# Mutating a nanobody against a Chloroflexota cupin

The target was a cupin from Chloroflexota, possibly one domain of the protein: MPLDISSVPRPEWTPLAQEGCVNVKGKILLIQDNLTIALLRFEPGGMIPERSADYPTDVVCLEGGGFTGVGNEEGELSPGYKALWPADELHRLWTEDESMVALMIEHYTPGG

The starting binder was this nanobody: EVQLVESGGGLVQAGGSLRLFCAASGFKFSEAAMAWLRQAPGKRREWVADITSSGSTNYADSVKDRFTISRDNAKNTVSLQMNSLKPEDTAIYFCARGKGSLFDDGGEDPLFYRYWGQGTQVTVSS

Predicted starting complex, target first:
């Protein structure tokens, strides 16, 4: 197959679809049947409020830093580290005094 | 488990009207984007209309001003009112739920939808 270089689906930083998000934008890199890969950019005081999803998600901190929680547990998320949000578990992601760039991978399981 | 069951299809003369219903269960309906897509014989499945979790609606150009999508969060149903039907509207109509992505709440691309009903046939005679 010849080399195929093409644009990403959403090259601009745009607000997230999820209601209640504050000071955070996303940029979609890849959409497939089974997954979405995107970047998140948080300003200080940014927040993705508590939600759940019927699919697991990997959140990888690339720059800056913030915090994430699953259920009753919370922790700091720093560059080079990642968190797993299990399916059907309440999760949240936010920044305080720092900005953050994170990679997010939503893994949609077949059927269900 | 997620289930979507369409109903209301049938045979109608051109210029007529039909209303499709989709009964949804197995997920938090009020938080999901919902859509109608259709597939005519020999063609790929195409997006018709969607309604976001907040109630915003979008329509394909070919059905704009003739079709109306709506949702009833109390009954967990999404509906499609189809007016001024044309033979070109003949297809199997599928109810679909969005992936629930943080980044998309519906849209034109069938890749935005993960769960599908079995479909209901709409046939418009000339």
């Amino acid at each position: 197959m010849p080399l195929d270089i093409s644009s990403v689906p959403r090259p601009e930083w745009t607000p997230l679809a999820q209601e209640g998000c504050v000071n955070v934008k996303g940029k979609i890199l890849l959409i497939q049947d089974n997954l979405t890969i995107a970047l998140l950019r948080f300003e200080p005081g940014g927040m993705i409020p508590e939600r759940s999803a019927d699919y697991p998600t990997d959140v990888v901190c690339l720059e800056g830093g913030g915090f994430t929680g699953v259920g009753n547990e919370e922790g700091e998320l720093s560059p080079g580290y990642k968190a797993l949000w299990p399916a059907d578990e309440l999760h949240r992601l936010w920044t305080e005094d720092e900005s953050m760039v994170a990679l997010m991978i939503e893994h949609y399981t077949p059927g269900g | 488990e997620v289930q979507l069951v369409e109903s209301g299809g049938g045979l109608v003369q051109a210029g007529g009207s039909l209303r499709l219903f989709c009964a949804a269960s197995g997920f938090k309906f009020s938080e999901a984007a919902m859509a109608w897509l259709r597939q005519a014989p020999g063609k790929r499945r195409e997006w018709v209309a969607d309604i976001t979790s907040s109630g915003s609606t979008n329509y394909a150009d070919s059905v704009k001003d003739r079709f109306t999508i709506s949702r009833d969060n109390a009954k967990n149903t999404v509906s499609l009112q189809m007016n001024s039907l044309k033979p070109e509207d003949t297809a199997i109509y599928f109810c679909a739920r969005g992936k629930g992505s943080l980044f998309d709440d519906g849209g034109e691309d069938p890749l935005f939808y993960r769960y599908w009903g079995q479909g209901t046939q709409v046939t418009v005679s000339s």

The site combined strands bearing hydrophobic residues, including Ile28, Ile31, Leu40 and Met104, with nearby charges at Arg10, Arg51, Asp54 and Glu106. The nanobody reached it through its third binding loop, CDR3. Residues are numbered sequentially along each chain, not by an antibody scheme.

All structures and outcomes here were predicted by a model, and none was verified experimentally. A script chose the mutations, building each variant on the best design so far, the current lead.

## R97L and Y115V

Two CDR3 residues initially shared the target's Asp54: Arg97 through a salt bridge, Tyr115 through a hydrogen bond. Changing them to leucine and valine had a roughly neutral predicted effect. Neither replacement kept a lasting contact, but the nanobody shifted and its Glu31 paired with target Arg51, perhaps compensating. The starting design stayed.

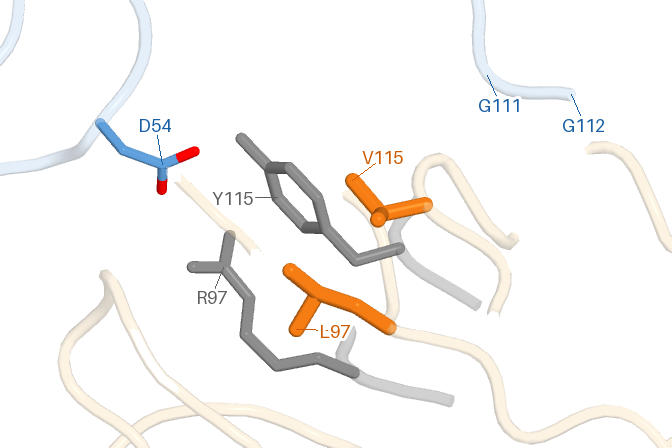
R97L and Y115V near target Asp54, Gly111 and Gly112, with old side chains gray, new ones orange and target residues blue. These views use one predicted model apiece and draw its polar contacts as dashes; only those that persist from model to model count as bonds in the text.

## A32Y

Over in CDR1, Ala32, which had no stable partner, became tyrosine. This variant was superior by the score and became the current lead. Tyr32 only grazed target Asp54, while binder Tyr115 lost its hydrogen bond there, so the contacts did not readily explain the gain.

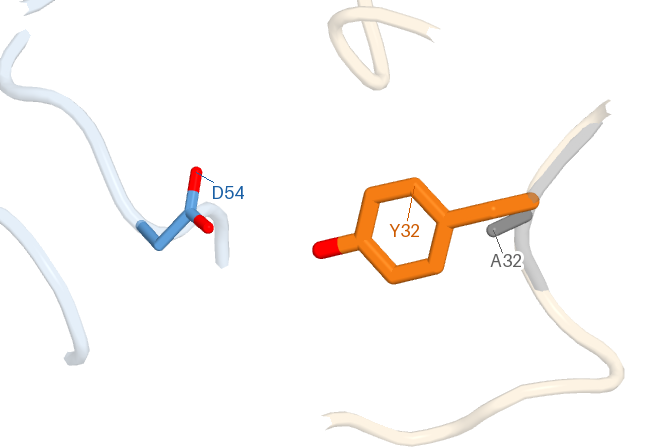
A32Y beside target Asp54.

## L102N and R114P

In CDR3, Leu102 nestled against target Gln18, Ile48, Arg51 and Met104, while Arg114 bridged to Asp54 and touched Tyr108 and Thr109. Substituting asparagine and proline was expected to reduce affinity sharply. Asn102 hydrogen-bonded to target Arg51, and Pro114 made a backbone contact with Gly111. The lost hydrophobic packing, the lost salt bridge or both could have been responsible.

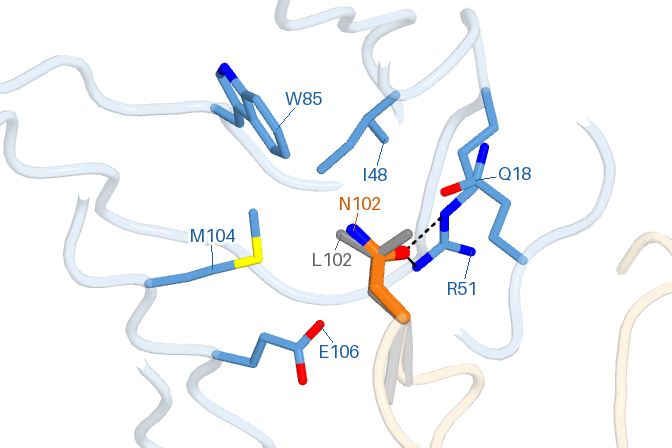
L102N among target Gln18, Ile48, Arg51 and Met104.

## E31Y

Glu31 of CDR1 had no persistent contact in the current lead. With tyrosine there, predicted affinity was about unchanged, and the mutation was set aside. The ring lay against target Arg51 as binder Leu102 let go of it, so one contact may simply have replaced another.

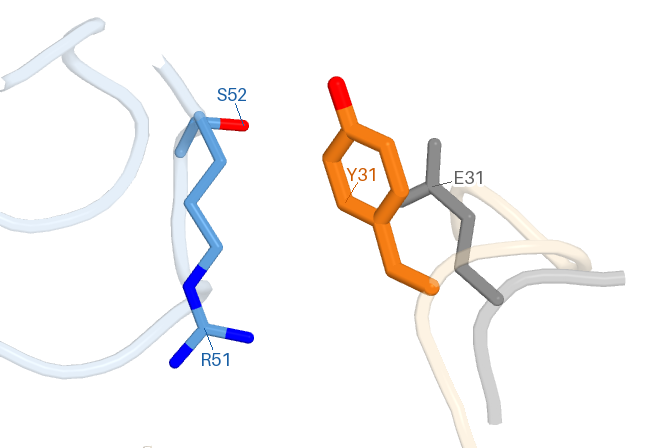
E31Y beside target Arg51 and Ser52.

## D104A

Asp104 in CDR3 formed a salt bridge with target Arg10. Trimming it to alanine had a negative predicted effect. Ala104 merely brushed target Ala17, and binder Asp105 took over the bridge. Binder Gly100 and Ser101 lost hydrogen bonds, however, suggesting that the cost lay in disturbing the loop.

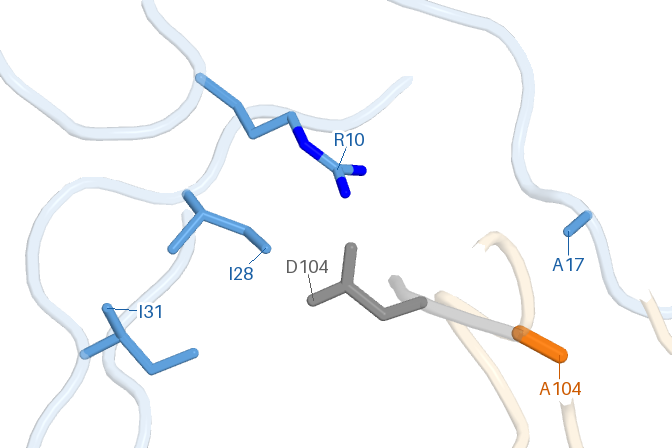
D104A with target Arg10, Ala17, Ile28 and Ile31.

## E31Y and L111I

Tyrosine again replaced the unengaged Glu31, while CDR3's Leu111, which rested on target Ile31 and Asp33, became isoleucine. The pair was expected to enhance affinity, and both entered the current lead. Tyr31 again met target Arg51, and Ile111 added Gln32 to leucine's contacts. Since E31Y alone had been neutral, the branched shape of isoleucine probably fitted this edge better, though it may have needed the tyrosine too.

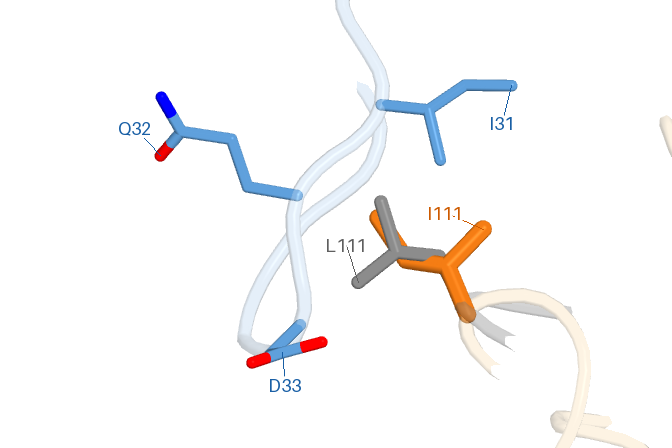
L111I against target Ile31, Gln32 and Asp33.

## K99E

Lys99 in CDR3 hydrogen-bonded to the backbone of target Gln32 and lay along Tyr108. Reversing its charge with glutamate gave a variant far inferior by the score. Glu99 bonded to target Thr36 but sat near Glu106, and the nanobody moved, losing its hydrogen bonds to that residue. Repulsion between the two acids probably contributed.

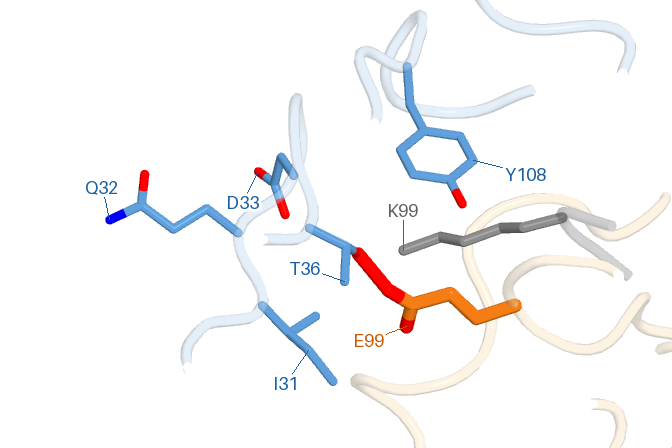
K99E with target Gln32, Thr36 and Tyr108.

## K99L

What about leucine in place of that same lysine, between target Gln32 and Tyr108? The predicted effect was strongly negative. Leu99 made only glancing contacts, and binder Arg114 lost its bridge to target Asp54. Repulsion could not account for both results; lysine's reach and its positive, hydrogen-bonding tip seemed valuable in themselves.

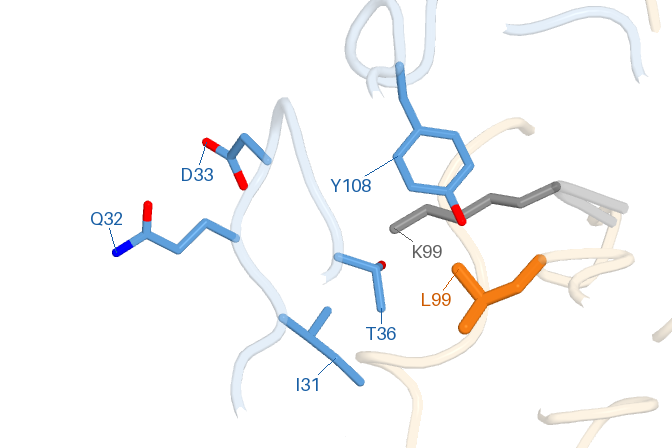
K99L with target Ile31, Gln32, Thr36 and Tyr108.

## R97N

Binder Arg97, still paired with target Asp54, was next changed to asparagine. This was expected to reduce affinity. The shorter, neutral side chain found no partner, and binder residues 100 to 102 lost hydrogen bonds. The bridge probably helped in this setting, although the earlier R97L variant, with a second mutation and a shifted pose, had managed without it.

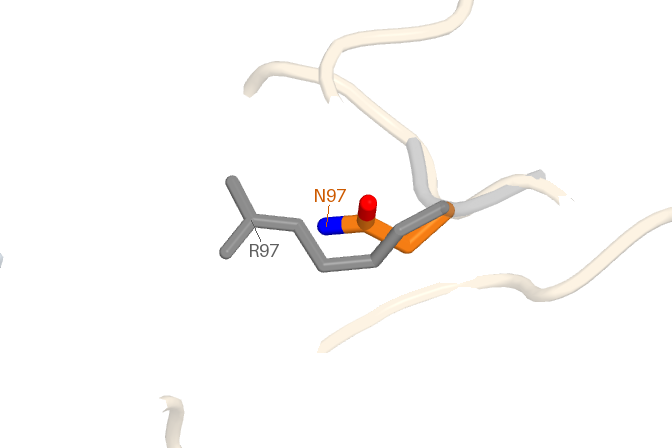
R97N, with the old binder overlaid on the new pose and no target residue near enough to draw.

## F103Q

Phe103 of CDR3 sat in a largely hydrophobic patch that included target Leu16, Gly26, Ile28, Ala38, Leu40 and Met104. Glutamine proved inferior by the score. It preserved a backbone hydrogen bond to target Arg10 but packed against only Ile28 and Ala38. A polar amide presumably covered this surface less well than an aromatic ring.

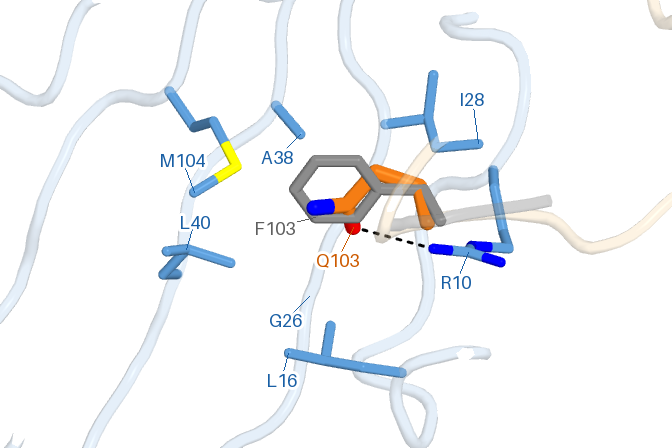
F103Q among target Leu16, Ile28, Ala38, Leu40 and Met104.

## R97W and I111L

Here tryptophan replaced Arg97, the partner of target Asp54, and Ile111, lying across target residues 31 to 33, reverted to leucine. Together they had a large negative predicted effect. Trp97 leaned on Asp54 without matching its charge, and Leu111 made only faint contact. Either loss could have mattered.

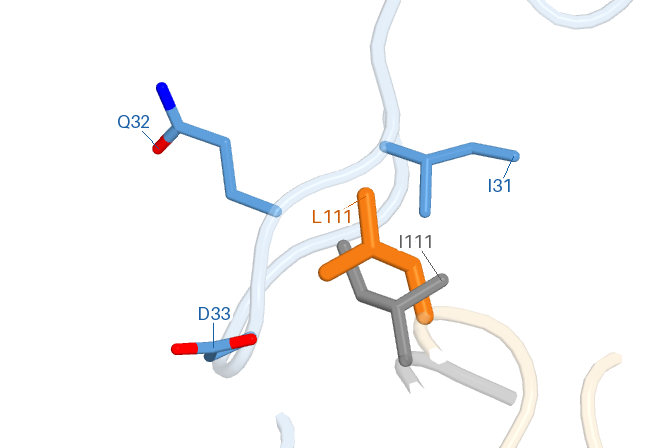
I111L beside target Ile31, Gln32 and Asp33.

## L102V and R114Y

Binder Leu102, against target Leu16, Gln18, Ile48 and Met104, became valine, and Arg114, bridged to Asp54, became tyrosine. A large reduction in affinity was expected. Val102 no longer reached Ile48, and Tyr114 spread along target residues 108 to 111 without the bridge. As before at these positions, packing and a charge pair went together, so their costs could not be separated.

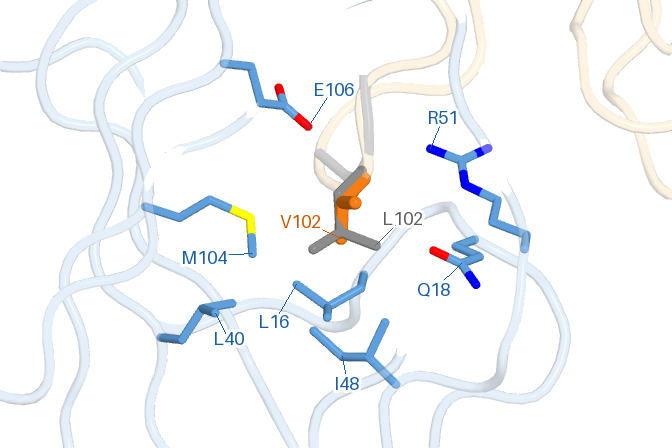
L102V among target Leu16, Gln18, Ile48 and Met104.

## Y32A and I111L

Two binder residues returned to their originals: Tyr32, which skimmed target Ala53 and Asp54, and Ile111, on target residues 31 to 33. By the score, the result was greatly inferior. Ala32 had no lasting contact, and Leu111 hardly reached its neighbours. This agreed with the earlier gains without showing which reversal cost more.

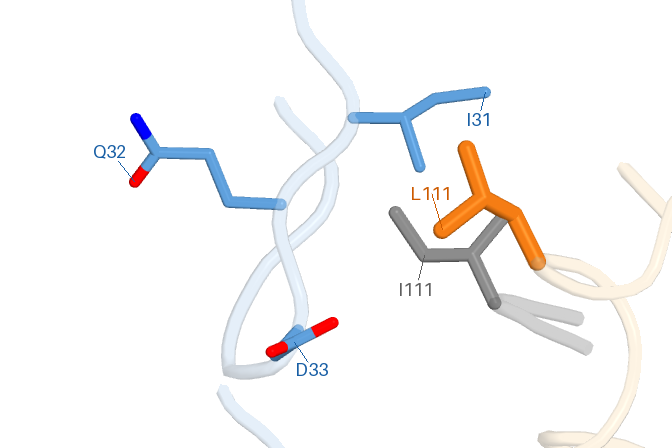
I111L with target Ile31, Gln32 and Asp33.

## G100Y

Gly100 in CDR3 used its backbone to hydrogen-bond with target Arg51 and Tyr55. Installing tyrosine was expected to reduce affinity substantially. Yet both bonds survived, and the ring added packing with target Gln18, Arg51 and Ala53. The contacts offered no explanation, though so bulky a residue may have strained the loop.

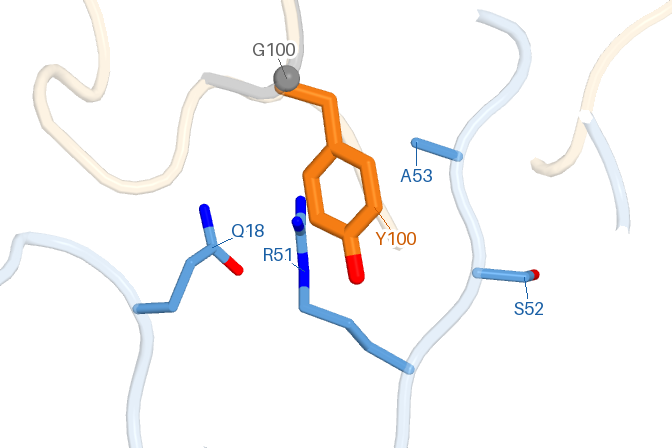
G100Y near target Gln18, Arg51 and Ala53.

## S101Y

Next door, binder Ser101 hydrogen-bonded to target Glu106. Tyrosine here came out about level by the score and was not kept. It engaged target Gln18, Arg51, Ala53, Tyr55 and His91, while binder Gly100 and Leu102 gave up contacts. Gains and losses apparently cancelled.

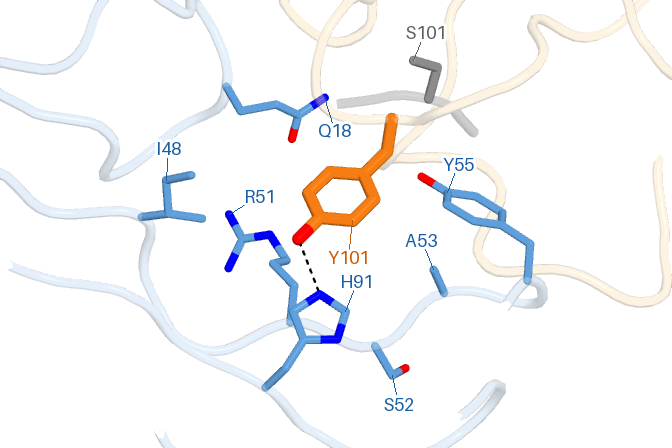
S101Y among target Gln18, Arg51, Ala53, Tyr55 and His91.

## Y31R and S101G

Binder Tyr31, resting on target Arg51, became arginine, while Ser101, bonded to Glu106, became glycine. The predicted effect was markedly negative. Arg31 hydrogen-bonded to target Ser52, and Gly101 touched its surroundings only lightly. A positive charge near Arg51 or a floppier loop might have been responsible; the serine itself had been replaceable by tyrosine.

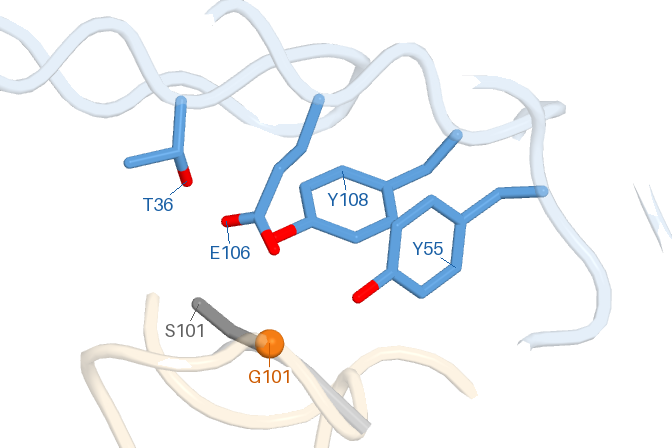
S101G with target Thr36, Tyr55, Glu106 and Tyr108.

## G100S and F112W

Within CDR3, serine replaced Gly100, whose backbone held target Arg51 and Tyr55, and tryptophan replaced Phe112, which touched Ile31. This variant was superior by the score and became the current lead. Ser100 took over the bond to target Glu106 from Ser101, while Trp112 spanned target Pro9, Arg10, Ile28 and Ile31. Binder Tyr31 and Ser53 gained hydrogen bonds to target Gln18, though binder Lys99 and Leu102 lost theirs to the target backbone. Broader packing, rearranged hydrogen bonds or both may have helped.

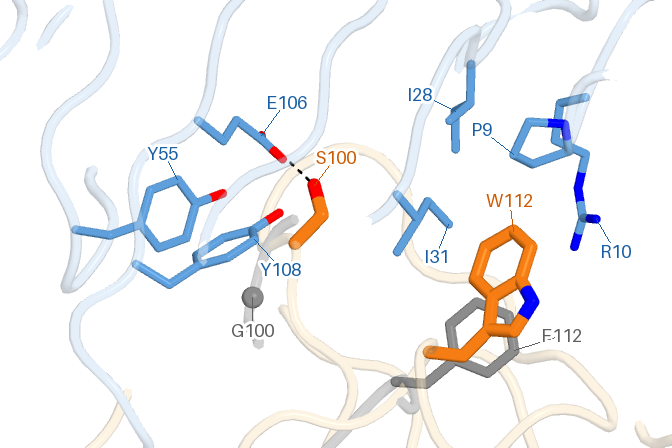
G100S and F112W with target Pro9, Arg10, Ile28, Ile31 and Glu106.

## Y32W and K99V

Binder Tyr32 now hydrogen-bonded to target Asp54, and Lys99 lay against Ile31, Asp33 and Tyr108. Exchanging them for tryptophan and valine was expected to reduce affinity greatly. Trp32 settled on target Tyr55, Val99 contacted Ile31 and Tyr108, and the nanobody shifted, losing bonds to Gln18 and Glu106. This fitted the earlier sensitivity of Lys99, although the tryptophan may have contributed.

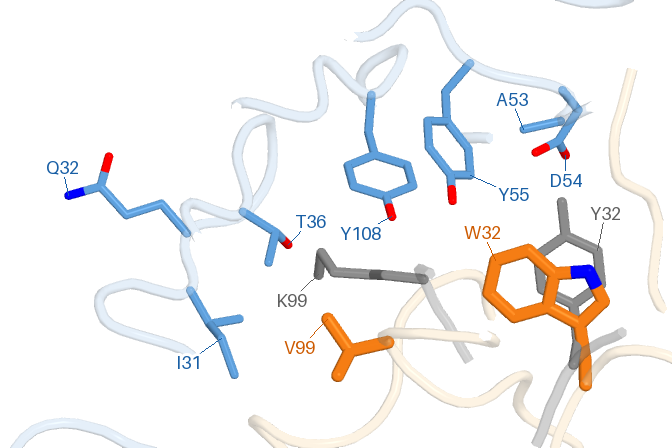
Y32W and K99V near target Ile31, Asp54, Tyr55 and Tyr108.

## E31Y, A32Y, G100S, L111I and F112W together

The best design overall carried these five mutations: EVQLVESGGGLVQAGGSLRLFCAASGFKFSYYAMAWLRQAPGKRREWVADITSSGSTNYADSVKDRFTISRDNAKNTVSLQMNSLKPEDTAIYFCARGKSSLFDDGGEDPIWYRYWGQGTQVTVSS

It was far superior to the start by the score, and its interface was predicted with confidence.

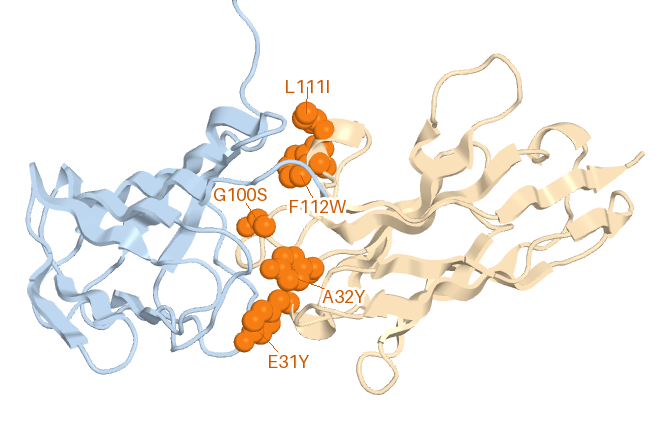
The final complex, with the target pale blue, the binder pale orange and side chains that differ from the start as orange spheres.

So what did this target want? The predictions favored a hydrophobic centre in CDR3: an aromatic ring at 103 over target Leu16, Ile28, Ala38 and Leu40, and probably leucine at 102, long enough to reach Ile48. Around target Ile31 they favored isoleucine at 111 and tryptophan at 112, the latter tested only alongside serine at 100.

Around that centre, they favored lysine at binder position 99 and, less conclusively, arginines at 97 and 114 facing target Asp54, which binder Tyr32 also reached. Position 100 seemed to need a small residue, and aspartate was preferred to alanine at 104. Positions 31 and 101 accepted tyrosine without gaining from it alone.

The predictions argued against acidic or aliphatic replacements for Lys99, bulk at 100, polar amides in the hydrophobic centre and, more tentatively, trading the salt bridges to Asp54 for aromatic packing.